A histidine, set in a loop just after a phenylalanine and a proline, marks one side of a binding site on the YCII-related domain-containing protein of Nostoc sphaeroides. Helices and strands supply most of the remaining surface, to which a nanobody was fitted one or two swaps at a time. All structures were computer models, and all effects on binding were predicted from them rather than measured.

Target sequence: MSQLFAVVVATVREYYDYKNAHPEHDLNQLAWFREQYEKGTLLCCGPFFPHDGTGLWVIQAENLEAAQAIVNSSPRVRDGMLADSARVVKWEVHIGRDRFESVNR

Starting nanobody, numbered sequentially rather than by an antibody scheme: QVQLQESGGGLVQAGGSLRLSCAASGSISSFKYMTWYRQAPGKQREWVATMDYDGDIGYASSVEGRFTLSRDNAKNTVYLQMNSLKPEDTAVYYCNLGDWPLDYWGQGTQVTVSS

Predicted starting complex, target first:
């Protein structure tokens, strides 16, 4: 049974300099997002306004360990661009779960 | 590949005004976010203002009421009107346009505000 997880992310302070030096990083990250979305593991993602490097990814996985493995496979983690403050937390949606069902979007 | 060229920086007395321009080599109407950042020597890059895809505009508290973000889609240009400038506004100003997580940066334009 798939569960929902909120991935509250923040990039490290070096991120702007890193991406300028490594233009492929964000291309790889976008490709990863699209892959996870097509698999159904990523439901939505985006930055928080006003774009201070923080954001939310909503993923579904069998359990927390699986959710963490998905997050760890991202270029953000592989390239060391996610801050240690980033969190993967089980998100118990008591109201509105049906609006995340892919068939109804 | 979109290229961004900032212009309009320079030296100005405190209390003065400058208008920064960020000219894009392609259409800006396809970008979801249009942001200005600034960086003073020895400091981290600081968010200044963003226009999001809904057209909402946010400003850092240090510039709100003095700076105005706008765009001209026909000219593929984003503007930052800076009024009532202070010495602490001295920085290199960077234009950032994107469709998260992808974005493009200009090379920056220097703004120096003398007392």

In the starting model, the nanobody's Tyr33, Trp47, Thr50 and Asp52 lay against the target loop of Phe49, Pro50 and His51. Trp100, Pro101 and Leu102 of CDR3 covered a largely nonpolar patch, and the neighbouring Asp103 formed a salt bridge with target Lys19.

The first candidate combined Y33W in CDR1 with W100M in CDR3 and was expected to reduce affinity. Tyr33 had rested on target His51, while Trp100 had spread across target Phe33, Cys45, Gly46 and Pro47. A flexible methionine may have been a poor substitute for that broad ring, but the variant could not be placed reliably, and either swap could have been responsible.

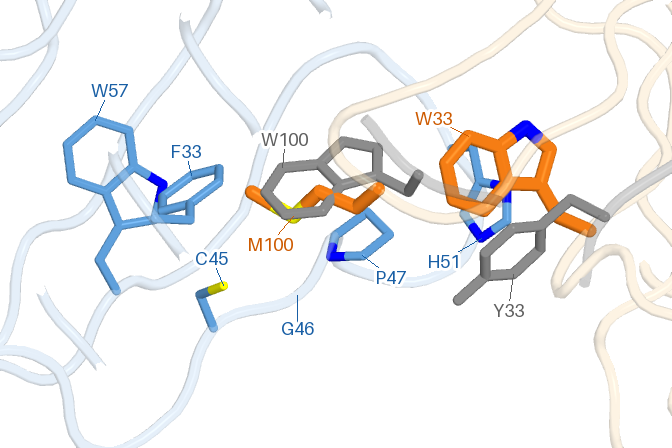
W100M and Y33W are shown near target Phe33, Pro47 and His51, with old side chains gray, new ones orange and target residues blue. In every panel, a dashed line is a polar contact in that particular model; some don't hold up in repeat predictions, and the text doesn't count them.

Pairing Y33M with P101Y was also expected to reduce affinity. These swaps removed the ring beside target His51 and the compact proline that fitted against target Leu30 and Phe33. No dependable binding arrangement emerged, so crowding by the new tyrosine was only one possible explanation.

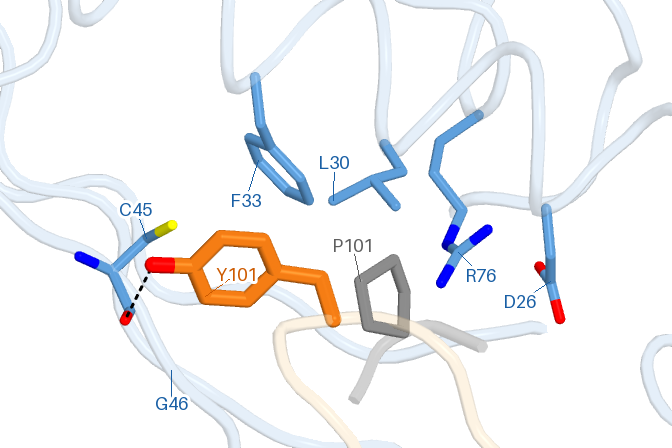
P101Y is shown with target Leu30, Phe33 and Arg76.

Reduced affinity was likewise the expectation for P101N with L102E. The original pair had contacted target Asp26, Leu27, Leu30 and Phe33. The variant's position was uncertain, but polar side chains would plausibly suit this mostly oily surface less well, and glutamate could have been repelled by Asp26.

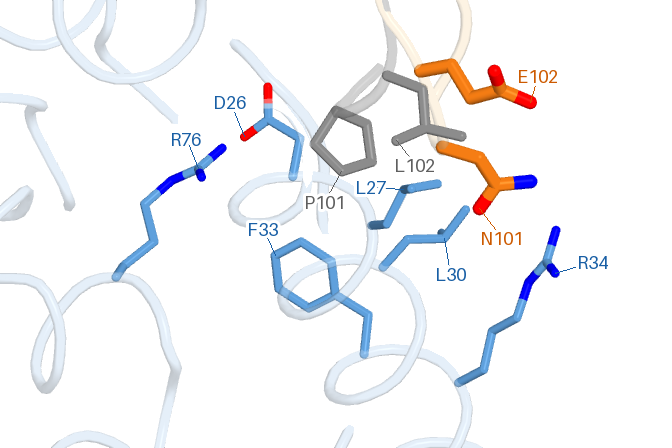
P101N and L102E are overlaid on the earlier design's pose beside target Asp26, Leu27, Leu30 and Phe33.

The CDR2 swaps I57M and G58L were expected to leave affinity about the same. Both original residues had only grazed target Phe49. Met57 made no lasting contact, whereas Leu58 settled against that ring, and the nanobody's Trp47 gained contact with it as Asp52 lost it. The backbone of binder Asp103 also gained a hydrogen bond to target Lys19. The gains and losses may have cancelled, and the starting design was retained.

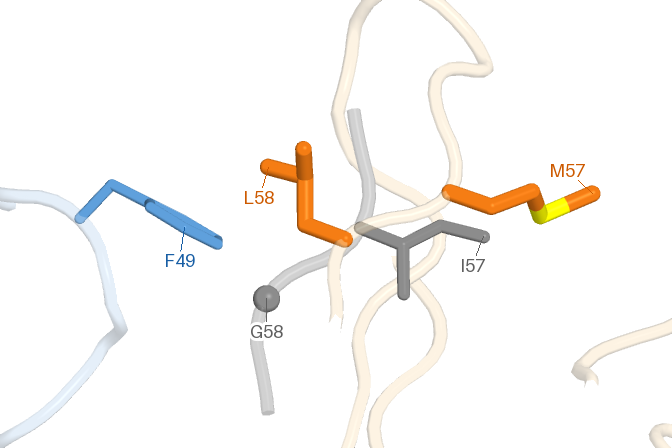
G58L and I57M are shown with target Phe49.

A candidate carrying T50W and L102M was expected to reduce affinity. The small Thr50 of CDR2 had touched both Phe49 and His51 of the target, and Leu102 had lain along target Asp26, Leu27 and Leu30. Tryptophan might have been too bulky beside the loop, although there was no trustworthy model of the complex to check this against.

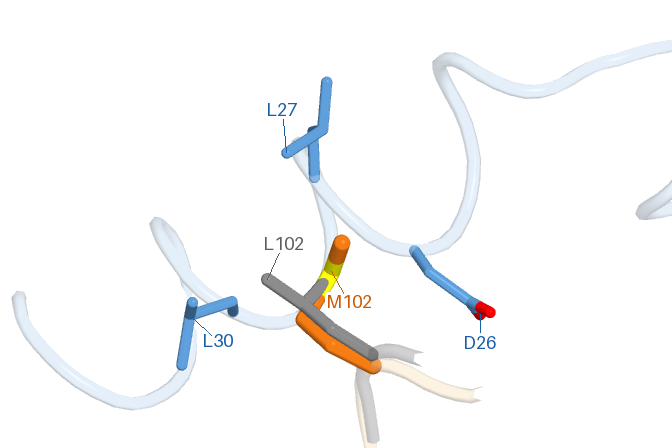
L102M is shown beside target Asp26, Leu27 and Leu30.

Together, G58W and W100Y were expected to enhance affinity, and this candidate became the best design so far. Trp58 leaned on target Phe49, which glycine had scarcely reached. Tyr100 preserved the contacts with target Phe33, Cys45, Gly46 and Pro47 and added a hydrogen bond to target Trp57. Tyrosine offers a flat ring with a hydroxyl at its tip, so it may have covered the nonpolar patch while reaching a polar partner, though its share of the gain was not isolated.

The surrounding interface shifted too. Binder Trp47 and Pro101 picked up target Phe49 and Gln29, respectively, while binder Asp52 left Phe49. Binder Asp103 traded its salt bridge with target Lys19 for a hydrogen bond to target Tyr16 and no longer sat near the like charge of target Asp26.

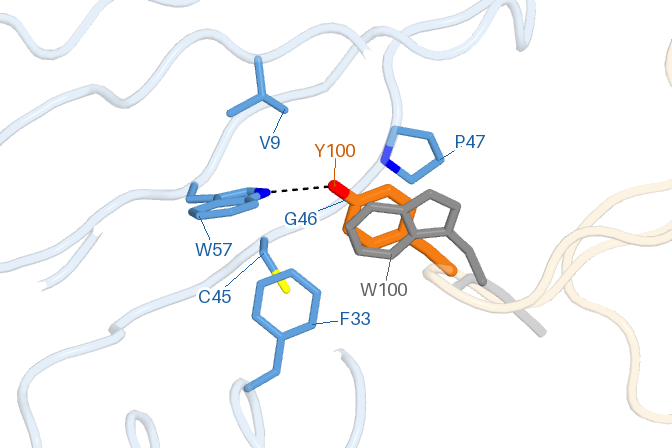
W100Y is shown among target Phe33, Cys45, Gly46, Pro47 and Trp57.

Made on this new background, Y33F with Y100K was expected to reduce affinity sharply. The first swap removed only a hydroxyl from the ring beside target His51. The second put a flexible, charged chain in place of the ring that had covered target Phe33 and Pro47 and bonded to Trp57. That was the more drastic chemical change, but the variant had no reliable placement and the two effects could not be separated.

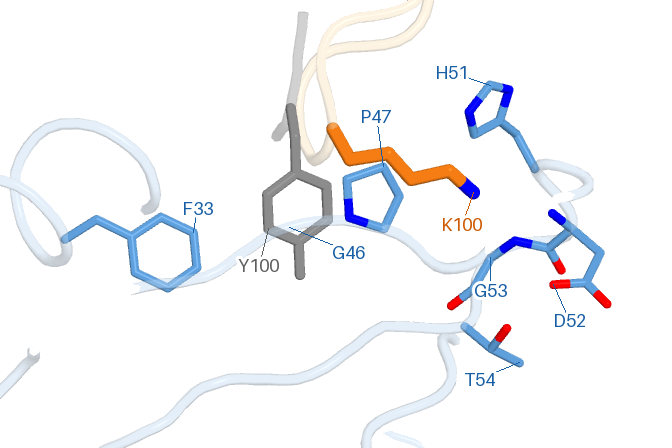
Y100K is overlaid on the earlier design's pose near target Phe33, Gly46, Pro47 and His51.

For P101N with L102W, a large reduction in affinity was expected. In the best design so far, Pro101 nestled against target Gln29, Leu30 and Phe33, and Leu102 touched target Asp26. Losing proline's backbone restraint while adding a bulky neighbour may have distorted CDR3, though the modelling did not settle on a bound position.

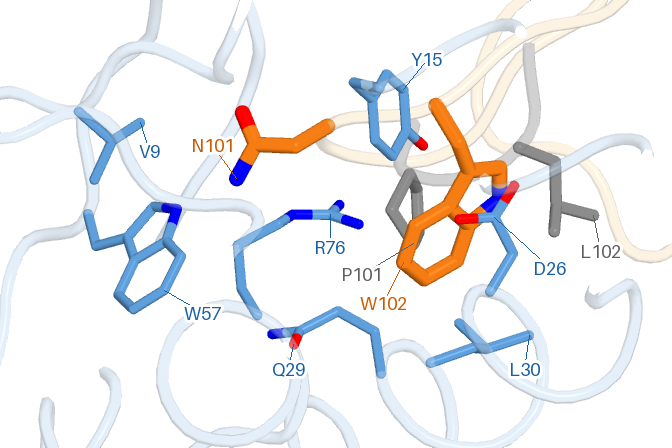
L102W and P101N are shown with target Tyr15, Asp26, Gln29, Leu30 and Arg76.

The combination of K32R and L102M was expected to enhance affinity, and both swaps were carried forward. Neither lysine nor arginine at position 32 of CDR1 held a consistent contact with the target. Met102 reached target Leu27 as well as Asp26, while binder Trp58 lost its contact with target Phe49. The unbranched methionine may have followed the helix surface more easily than leucine, but a contribution from Arg32 could not be excluded. L102M had fared differently alongside T50W, showing why a swap should not be judged from one pairing.

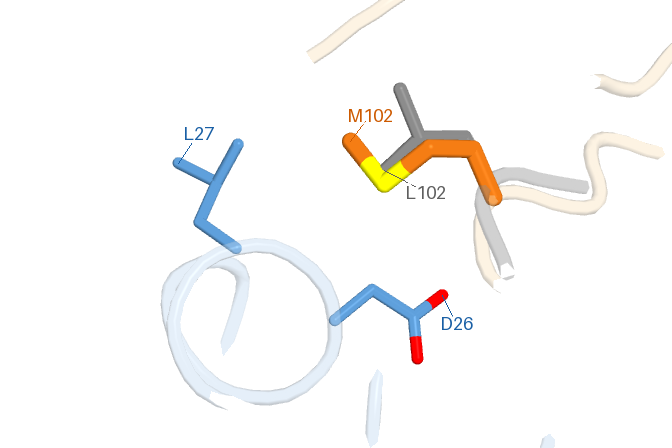
L102M is shown against target Asp26 and Leu27.

Next came Y33W with D103P, which was expected to reduce affinity greatly. Tyr33 had lain on target His51. Asp103 had both rested against and hydrogen-bonded to target Tyr16, while its backbone bonded to target Lys19. Proline has neither a polar side chain nor a backbone NH and could have disrupted this network, although the variant's contacts were unresolved and the larger ring at 33 may also have mattered.

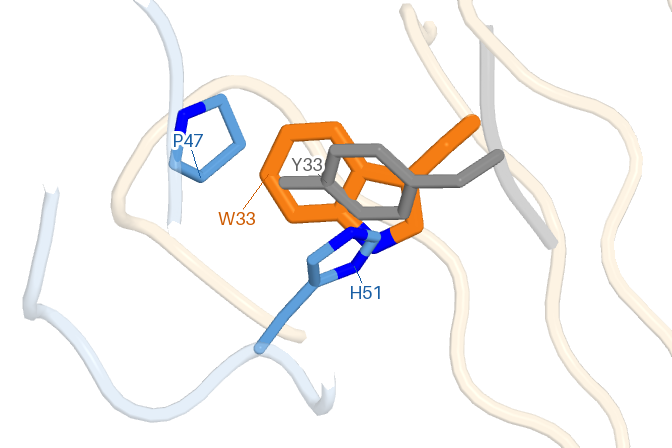
Y33W is shown near target Pro47 and His51.

The single swap D103N was expected to reduce affinity by a wide margin. Asparagine is nearly the size of aspartate and could in principle have kept the hydrogen bonds to target Tyr16 and Lys19, yet no convincing complex was obtained. This suggested that the carboxylate itself mattered, perhaps as a stronger hydrogen-bond acceptor or through longer-range attraction to the lysine.

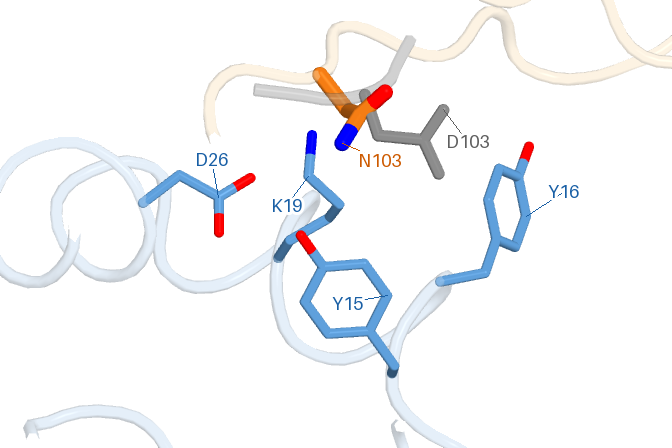
D103N is shown with target Tyr15, Tyr16, Lys19 and Asp26.

On its own, Y100E was expected to cause a steep reduction in affinity. Tyr100 had fitted against target Phe33, Cys45, Gly46, Pro47 and Trp57, hydrogen-bonding to the last. Glutamate's contacts could not be established. It can accept hydrogen bonds, but it lacks a ring, and burying its charge on this surface would probably have been costly.

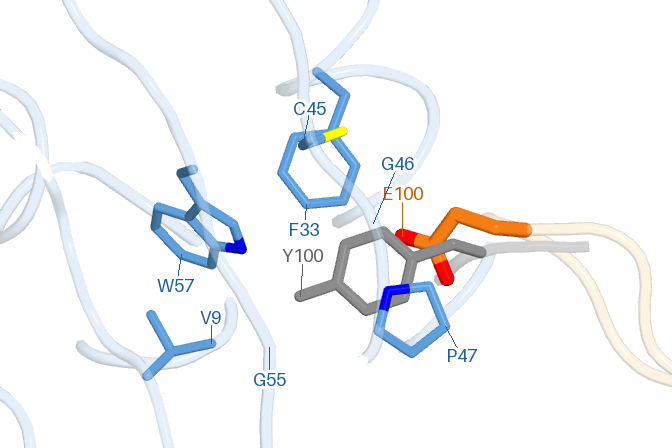
Y100E is shown among target Phe33, Cys45, Pro47 and Trp57.

With Y100R, affinity was again expected to be much reduced. Arginine has a flat, hydrogen-bonding tip, but the variant found no well-defined fit to replace that of tyrosine against target Phe33, Pro47 and Trp57. Since both signs of charge had now fared badly as single swaps, the patch appeared to prefer a neutral ring.

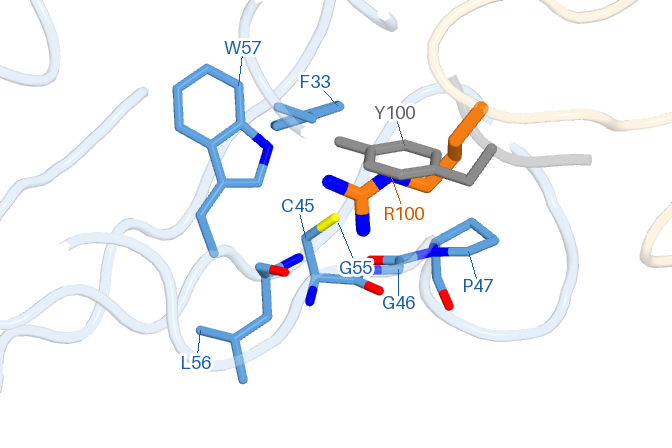
Y100R is overlaid on the earlier design's pose among target Phe33, Cys45, Pro47 and Trp57.

Another candidate joined Y33L to Y100F and was expected to reduce affinity substantially. Phenylalanine kept the ring at 100 but lacked the hydroxyl that had bonded to target Trp57, while leucine removed the aromatic partner of target His51. The result was consistent with a useful hydrogen bond, but with paired swaps and an uncertain structure it did not prove one.

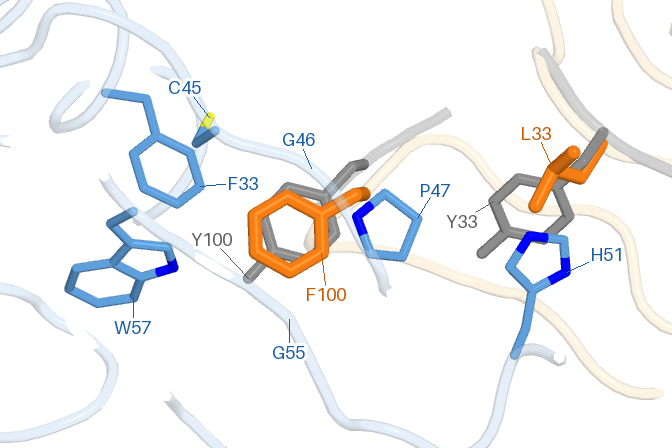
Y100F and Y33L are overlaid on the earlier design's pose near target Phe33, Pro47, His51 and Trp57.

Tested alone, P101Y was expected to reduce affinity markedly. Proline had sat against target Gln29, Leu30 and Phe33, and where tyrosine would sit remained unclear. Taken with the candidates containing asparagine here, this suggested a need for a small, nonpolar residue that stiffens the loop.

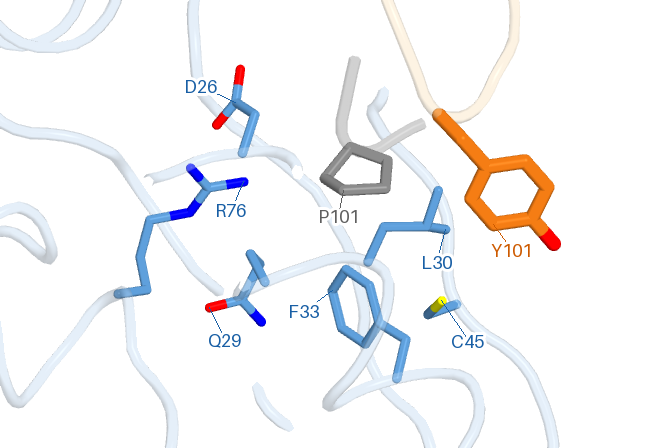
P101Y is shown beside target Gln29, Leu30, Phe33 and Arg76.

The CDR2 swap W58E was expected to enhance affinity and was kept. By this stage Trp58 had no persistent contact with the target, and Glu58 made none either. The contacts therefore did not explain the gain.

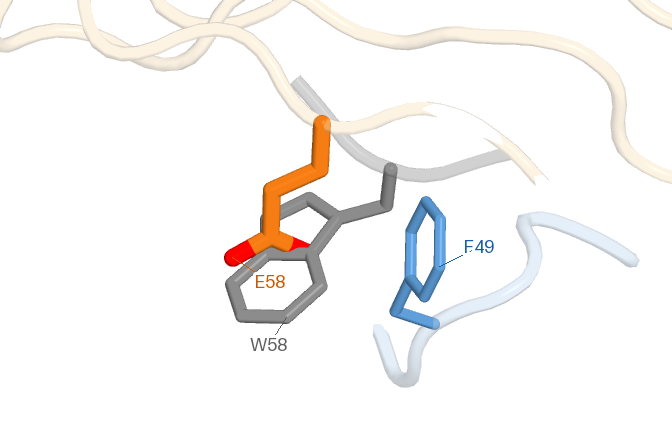
W58E is shown with target Phe49.

That candidate was the best overall, differing from the start by K32R, G58E, W100Y and L102M. Together these swaps were expected to enhance affinity greatly, although the modelled interface carried only moderate confidence.

Final nanobody: QVQLQESGGGLVQAGGSLRLSCAASGSISSFRYMTWYRQAPGKQREWVATMDYDGDIEYASSVEGRFTLSRDNAKNTVYLQMNSLKPEDTAVYYCNLGDYPMDYWGQGTQVTVSS

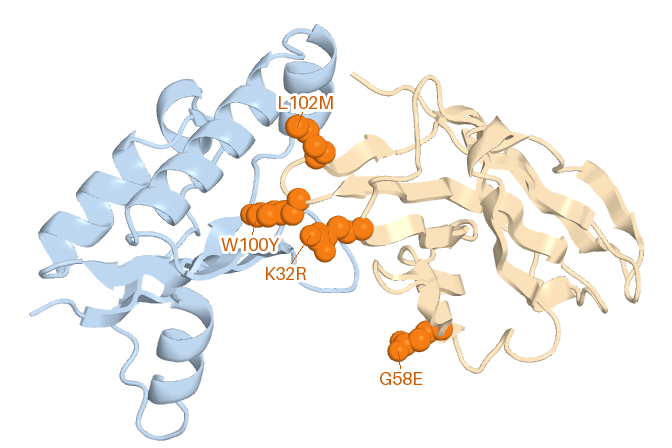
The whole final complex is shown with the target pale blue, the binder pale orange and the side chains that differ from the start as orange spheres.

Against this target, the predictions favored an interface centred on binder positions 100 to 103. They favored tyrosine at 100, covering the target's Phe33 and Cys45 to Pro47 and bonding to its Trp57. Proline suited 101, where it met target Gln29, Leu30 and Phe33 while its backbone bonded to target Tyr15 and Arg76. A flexible nonpolar chain such as methionine appeared to suit 102, along target Asp26, Leu27 and Leu30, and aspartate was preferred at 103, beside target Tyr16 and Lys19.

Around this core, the final model placed binder Tyr33, Tyr37 and Asn96 at target His51, binder Trp47 and Thr50 at target Phe49, and binder Trp105 at target Tyr16. Glutamate was favored over tryptophan at 58, outside the steady contacts. Keeping Tyr33 and Thr50 was the cautious choice, since neither was changed alone. The predictions argued most clearly against a charge at 100, a bulky ring in place of Pro101, and loss of the carboxylate at 103.